# Side-chain replacements in a minibinder for AP complex subunit sigma

The target is AP complex subunit sigma: MIKAVIVVNNHGRPRLLRFYDGTPHEKQQHILRRTYQVVSQRPDDKSCCFAEDKELFGPGTKIVYRHFATLYFIFITDELESELGVLDLIQVFVQVLDSCFENVCELDLIYHFDKANFILDEIIVGGLVIETNVDNILQSISSVKKLVDSEASLFAAA

The starting design is a helical minibinder of 73 residues: SLPTLEELRQRFKEFKELYKRKLKEHPGTSEEIKEIVEHQIETLERLFKEGASREFLENALTQWTIFVEFDIQ

Co-folded model of the target and the binder:
């Protein structure tokens, strides 16, 4: 299962944060600080996308990440998830964000956290990966937008 | 484990108090950061009034409490 999705900037400041395992708020801050320390001290090399911190998450927990300019995209997973599959999932998430925000930036995540979280919900529900195809995700996002607009019309007509 | 709506309203009050305290401790906080947090407060007021889900409210309060703690320093 996916345990958490964390997006931080180059200074370790959070821009998106989802925990699927019920981690309490105070522990989330500790996890965030430690995870940033682990990933930010590693070489900025495309082949260096996997880390582990058994003290922070216990045995079998994996840190899978990509650095895109000013943002680190970090997925925390258990041993049941394929590391390469999770790395591909990070790429999928970034591609969908780029399509929805027309070249996503840090401020888009700050000001549009509801849209960013909605996009994530089309990919991961309760820590389970439910869709991995970019075109299917984008079509699903477009379909839900039409449904929400239709429901607003129905309530306004009442 | 999911907080009650009353507990979430209390967390929102605590969020606003945290923001005021952080501003006093850090008077050089940028206008951009202040505008962002004031937008977060307005959004939470609307979400509570409109009856957003407890899960969504908890996620917003958690992320934005962390934002205030990390970005006002």
């Amino acid at each position: 299962m996916i345990k958490a999705v964390i997006v931080v900037n180059n200074h370790g400041r959070p821009r998106l944060l989802r925990f699927y395992d019920g981690t309490p708020h105070e522990k989330q801050q500790h996890i965030l600080r430690r995870t940033y320390q682990v990933v930010s001290q590693r070489p900025d090399d495309k082949s260096c996308c996997f880390a582990e911190d058994k003290e922070l998450f216990g045995p079998g927990t994996k840190i899978v990440y990509r650095h895109f300019a000013t943002l680190y995209f970090i997925f925390i997973t258990d041993e049941l998830e394929s590391e390469l599959g999770v790395l591909d999932l990070i790429q999928v998430f970034v591609q969908v964000l780029d399509s929805c925000f027309e070249n996503v930036c840090e401020l888009d995540l700050i000001y549009h956290f509801d849209k960013a979280n909605f996009i994530l919900d089309e990919i991961i529900v309760g820590g389970l990966v439910i869709e991995t195809n970019v075109d299917n995700i984008l079509q699903s996002i477009s379909s839900v937008k039409k449904l929400v607009d239709s429901e607003a019309s129905l309530f306004a007509a009442a | 484990s999911l907080p009650t709506l009353e507990e979430l309203r209390q967390r929102f009050k605590e969020f606003k108090e945290l923001y005021k305290r952080k501003l006093k401790e850090h008077p050089g906080t940028s206008e951009e950061i202040k505008e962002i947090v004031e937008h977060q407060i307005e959004t939470l007021e609307r979400l509570f009034k409109e009856g957003a889900s407890r899960e969504f409210l908890e996620n917003a309060l958690t992320q934005w409490t962390i934002f205030v703690e990390f970005d006002i320093q």

The site on the target comprises a loop and strand from Gly12 to Arg18, a helix bearing His25, Gln28, Gln29, Leu32 and Arg33, and a helical surface that includes Ile110, Tyr111, Phe113, Asp114 and Phe155. The binder meets it with its second and third helices. All structures and binding effects described here are model predictions, and experiments might show something different.

## Contacts with the target's rings

The first design replaces binder Leu47 with Phe and Thr62 with Asn, and predicted affinity rises sharply. In the second helix, Leu47 has no lasting contact, whereas Phe47 reaches target Phe155. In the third, Thr62 rests against target His25, whereas the Asn62 amide hydrogen-bonds to His25 and Gln28. Either change could account for the gain, and both enter the working design, on which later replacements are made and judged.

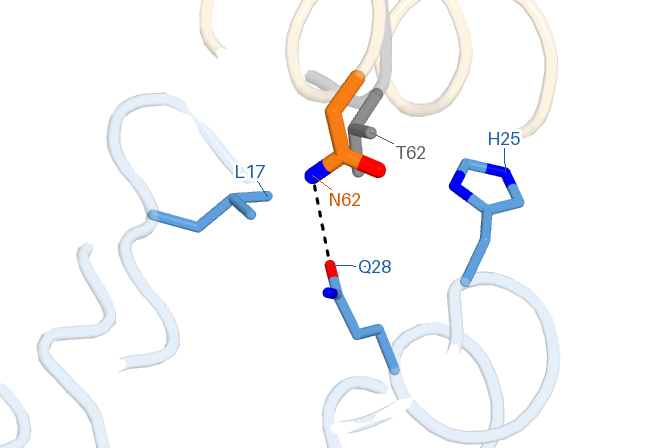
Thr62 to Asn near target Leu17, His25 and Gln28, with the old side chain gray, the new one orange and target residues blue. Each close-up shows one of several predicted models, with close polar atoms joined by dashes; the text counts only contacts that most of the models share.

In silico, Ala60 to Leu should greatly lower affinity. Both side chains touch target Phe113 from the third helix, but with leucine, binder Phe56 loses that ring, and binder Phe47 and Ala52 lose target Phe155. The added bulk probably displaces these neighbours, and alanine stays.

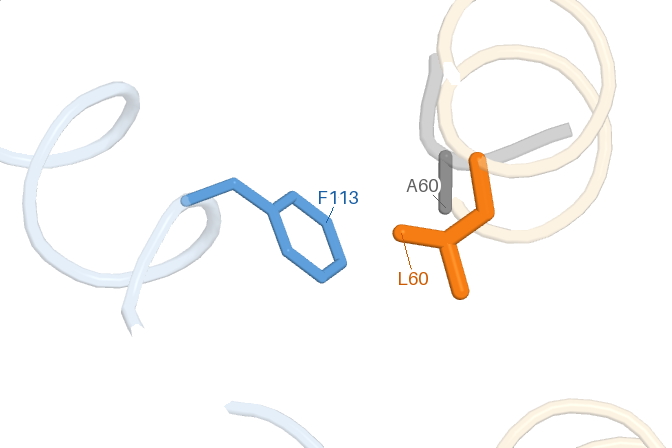
Ala60 to Leu beside target Phe113.

## The surface around target Ile110

Upon changing Phe67 to His and Glu69 to Val, both late in the third helix, the modelled complex forms about as readily. His67 exchanges packing against target Ile110 for a hydrogen bond to Arg15, while Val69 gives up hydrogen bonds to target His25 and Gln29. Binder Arg46 gains a salt bridge to target Asp114, and binder Asp71 loses its bridge to Arg15. These effects may cancel, and neither replacement is kept.

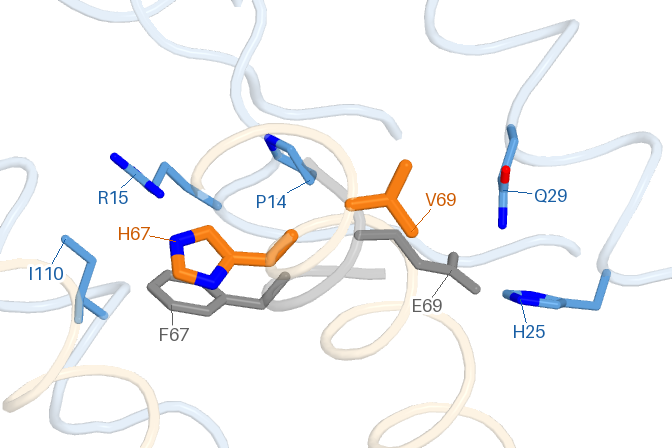
Phe67 to His and Glu69 to Val among target Arg15, His25, Gln29 and Ile110.

Following Phe67 to Lys, the target is expected to be bound far more weakly than by the working design. The binder cannot be placed reliably, so its new contacts are unknown. A flexible cation is plausibly a poor substitute for a ring beside the target's nonpolar Ile110 and positive Arg15.

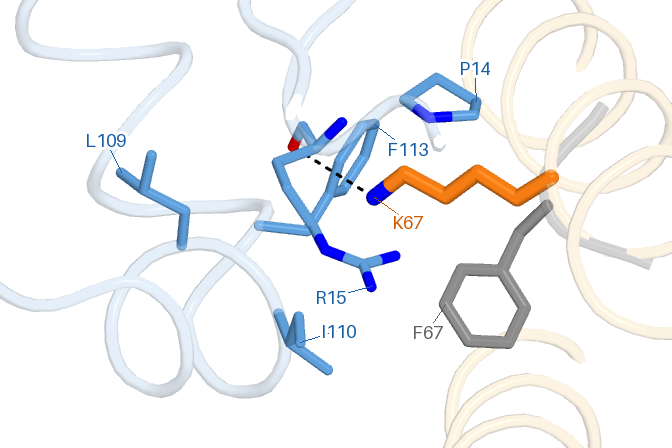
Phe67 to Lys near target Pro14, Arg15 and Ile110.

With Glu32 to Trp and Glu69 to Ser, computed binding deteriorates markedly. In the second helix, Trp32 lies against target Leu107, which glutamate only grazes. The short Ser69 loses the hydrogen bonds to target His25 and Gln29. Since valine also loses them in a design with no net penalty, the bulky tryptophan is suspect, although it is not tested alone.

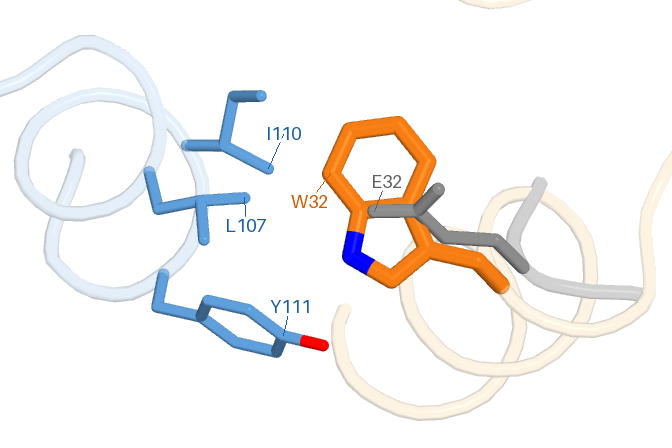
Glu32 to Trp near target Leu107, Ile110 and Tyr111.

Predicted affinity for the Phe67 to Leu variant falls steeply. Leucine contacts target Pro14 instead of Ile110, and binder Ile36 loses target Tyr111. Hydrophobicity alone appears insufficient at a position that may need the flat ring shared by phenylalanine and histidine. The working design retains Phe67.

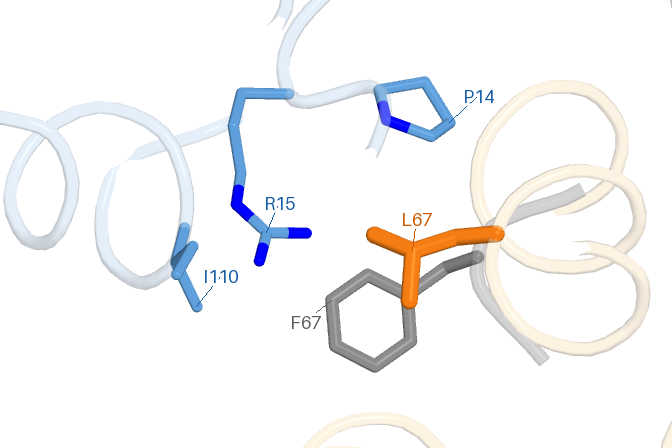
Phe67 to Leu near target Pro14, Arg15 and Ile110.

## The target's Phe155 edge and strand

In silico, Arg46 to Tyr should lower affinity. This second-helix position trades a glancing contact with target Phe155 for one with Ala152, while binder Ala52 and Phe56 both lose Phe155. The cost may therefore lie in disturbed packing nearby.

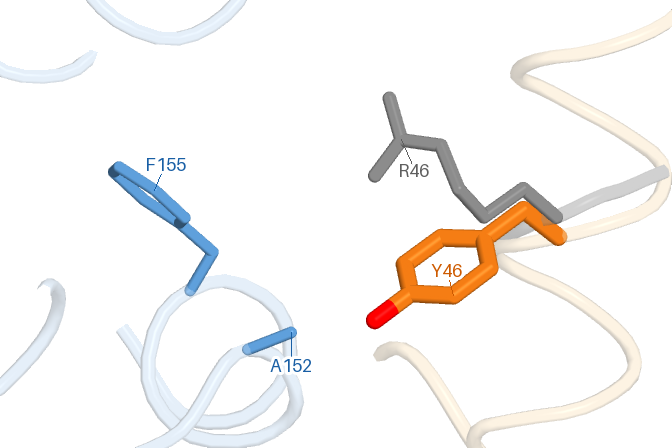
Arg46 to Tyr near target Ala152 and Phe155.

Upon changing Gln63 to Lys and Glu69 to Tyr, the complex is predicted to form much less readily. Midway along the third helix, Lys63 keeps glutamine's hydrogen bond to the target Arg15 backbone and its contact with Phe113, but loses Leu16. Tyr69 leans on target Gln29 without glutamate's hydrogen bonds. Burying a charge against the strand could be costly, though the two effects are not separated.

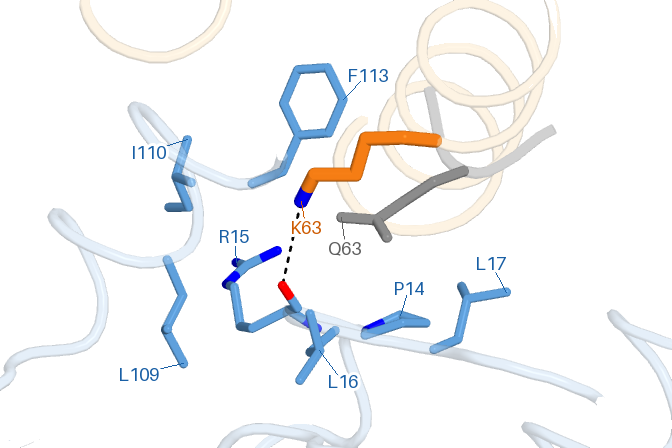
Gln63 to Lys near target Arg15, Leu16, Leu17 and Phe113.

Following Phe47 to Met and Gln63 to Gly, the target is expected to be held far less well. No dependable arrangement of the complex emerges. Methionine removes the ring that meets target Phe155, while glycine removes the amide that bonds to the strand and also tends to destabilise helices. Either could contribute, and the working design is unchanged.

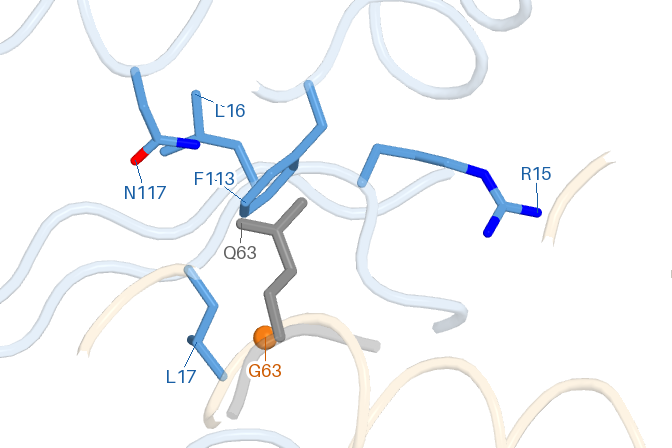
Gln63 to Gly near target Arg15, Leu16, Leu17 and Phe113.

## Along the binder's third helix

With Phe56 to Tyr and Ile66 to Thr, modelled binding weakens. Tyr56 keeps target Phe113 and Asp114 but loses Phe155, as do binder Phe47 and Ala52. Where Ile66 touches target Pro14, Leu17, His25 and Leu32, the more polar Thr66 touches Leu17 and Gln29. Packing is lost at both positions, so the cause remains open.

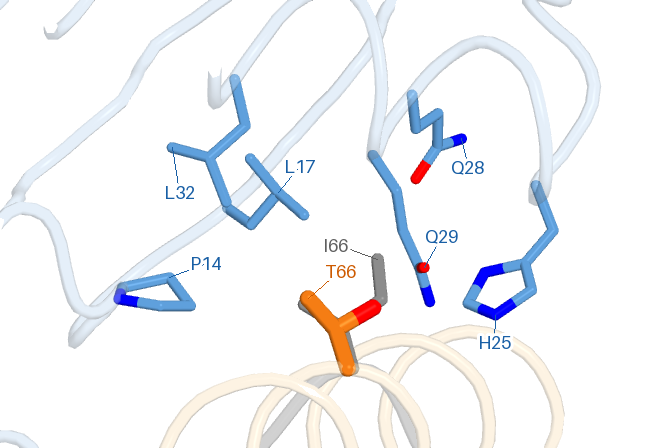
Ile66 to Thr among target Pro14, Leu17, His25, Gln29 and Leu32.

Predicted affinity for the Ile66 to Ala variant goes up substantially. Alanine only brushes target Pro14, Leu17 and Gln29, so its own contacts do not explain the gain. Elsewhere, binder Arg11 and Asn62 now pack against target His25, and binder Asn59 against target Arg18, although Glu69 loses its hydrogen bond to target Gln29 and Asp71 its salt bridge to target Arg13. Alanine is smaller and more helix-favouring than the β-branched isoleucine and threonine, and may let the helix seat better. This variant becomes the working design.

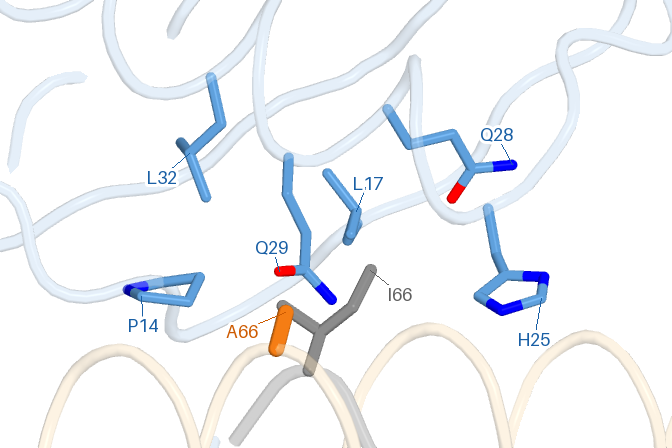
Ile66 to Ala among target Pro14, Leu17, His25, Gln29 and Leu32.

Upon changing Phe56 to Tyr and Glu69 to Tyr, the computed complex forms about as readily. Tyr56 preserves the packing against target Phe113 and Asp114 and adds a hydrogen bond to the latter, while Tyr69 rests on target Gln29 as glutamate now does. Binder Gln63 loses packing against target Leu16 and Leu17, perhaps offsetting the new bond. Neither tyrosine is carried forward.

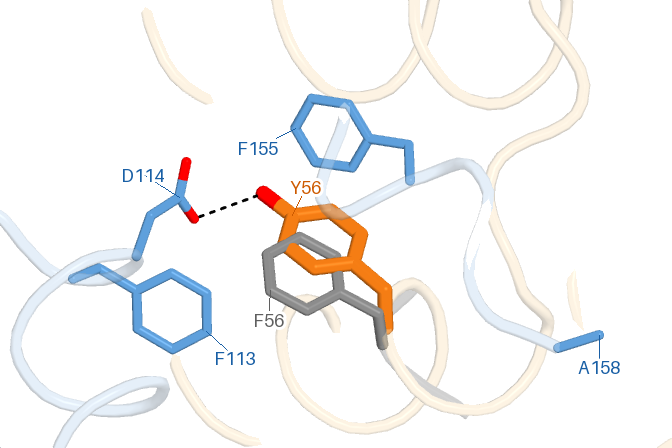
Phe56 to Tyr near target Phe113, Asp114 and Phe155.

## The target's Arg13 loop and the periphery

Following Asn62 to Thr and Asp71 to Asn, the target is predicted to be bound far more weakly. The binder's position becomes uncertain. In the working design, Asn62 lies against target His25 and Gln28, and Asp71, at the end of the third helix, forms a salt bridge with target Arg15. Neutral asparagine cannot supply that bridge, but the return to threonine may matter too.

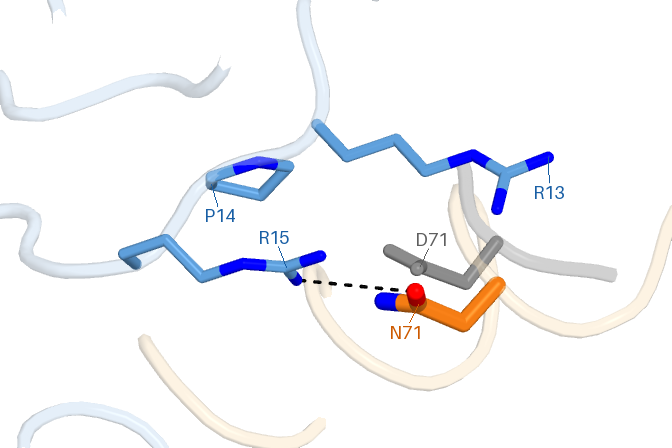
Asp71 to Asn near target Arg13, Pro14 and Arg15.

With Phe70 to Trp, expected binding deteriorates severely. Binder Phe70 fits among target Pro14, Gln29, Leu32 and Arg33. Tryptophan gains contact with target Arg13 and a hydrogen bond to Gln29 but loses Leu32, suggesting that the larger ring fits this hollow poorly.

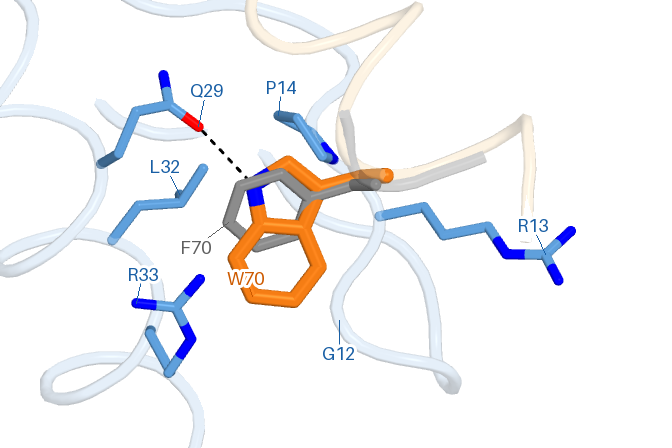
Phe70 to Trp among target Arg13, Pro14, Gln29, Leu32 and Arg33.

Predicted affinity for the variant combining Arg11 to Thr and Phe67 to Asn drops sharply. In the first helix, Thr11 loses arginine's contact with target His25. Asn67 leaves target Ile110 for Pro14, hydrogen-bonding to its backbone, while binder Phe70 loses Pro14. This agrees with a preference for a ring at position 67, though Thr11 may share responsibility.

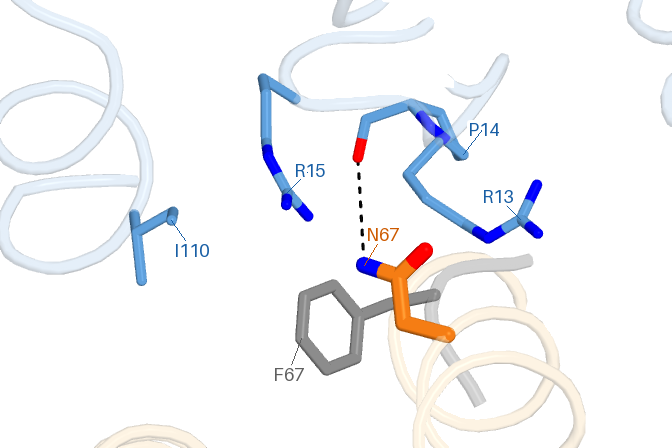
Phe67 to Asn near target Pro14, Arg15 and Ile110.

In silico, Glu42 to Lys should leave affinity essentially unaltered. Neither side chain makes a persistent contact with the target from this second-helix position, which probably explains why reversing the charge is tolerated. Glu42 is retained.

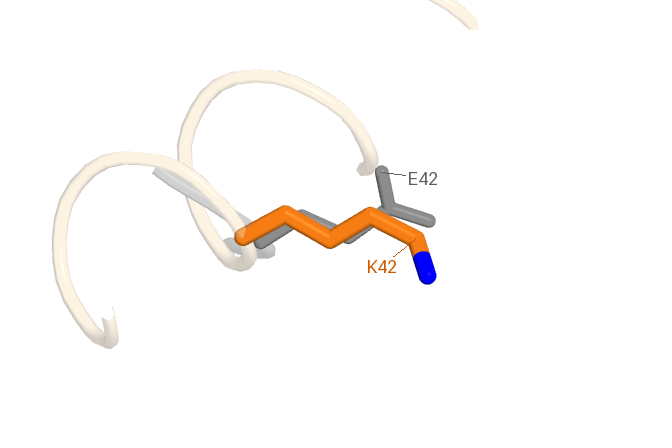
Glu42 to Lys, with no target residue close enough to be drawn.

Upon changing Phe47 to Ile and Phe70 to Asp, the modelled complex forms far less readily, and its geometry is unresolved. Phe47 by now only skims target Phe155, whereas Phe70 is closely packed. A carboxylate beside the target's nonpolar Pro14 and Leu32 is thus the likelier cause, although this design does not isolate it.

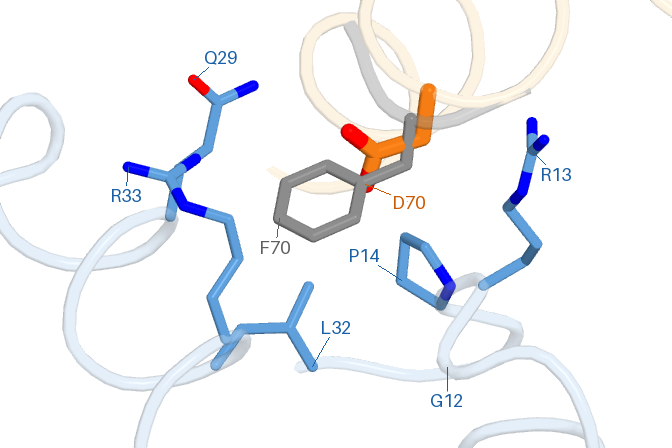
Phe70 to Asp among target Pro14, Gln29, Leu32 and Arg33.

## The interface as a whole

The best design carries Leu47 to Phe, Thr62 to Asn and Ile66 to Ala: SLPTLEELRQRFKEFKELYKRKLKEHPGTSEEIKEIVEHQIETLERFFKEGASREFLENALNQWTAFVEFDIQ

It is predicted to bind far better than the start, with a confidently modelled interface.

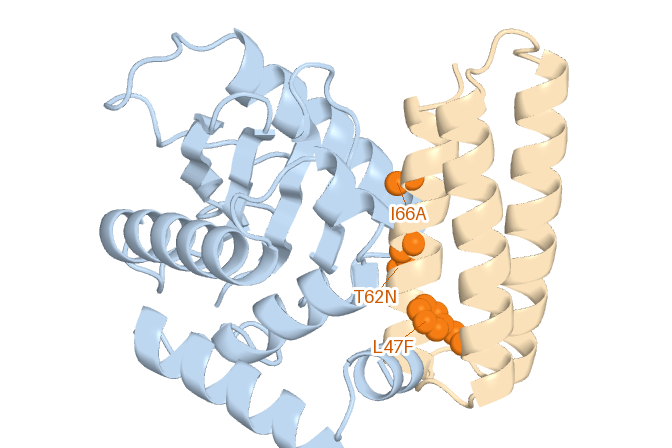
The final complex, with the target pale blue, the binder pale orange and side chains that differ from the start as orange spheres.

The predictions favour an interface carried by the binder's third helix, supported by binder Ile36 against target Ile110 and Tyr111. Phenylalanine suits position 70, between target Pro14 and Leu32, and position 67, against target Ile110, where histidine is the only tested alternative that appears tolerated. Alanine is preferred at positions 60 and 66. Paired replacements give less direct support to Gln63 bonding to the backbone of the target strand, Asn62 beside target His25 and Gln28, Asp71 opposite target Arg15, and Phe47 near target Phe155. Binder position 42 and, in some combinations, positions 56 and 69 allow more freedom.

The same predictions argue against extra bulk at position 60, β-branching at 66, ringless side chains at 67, a larger ring or an acid at 70, and tyrosine at 46. They also caution against trading well-fitted aromatic packing for an additional hydrogen bond.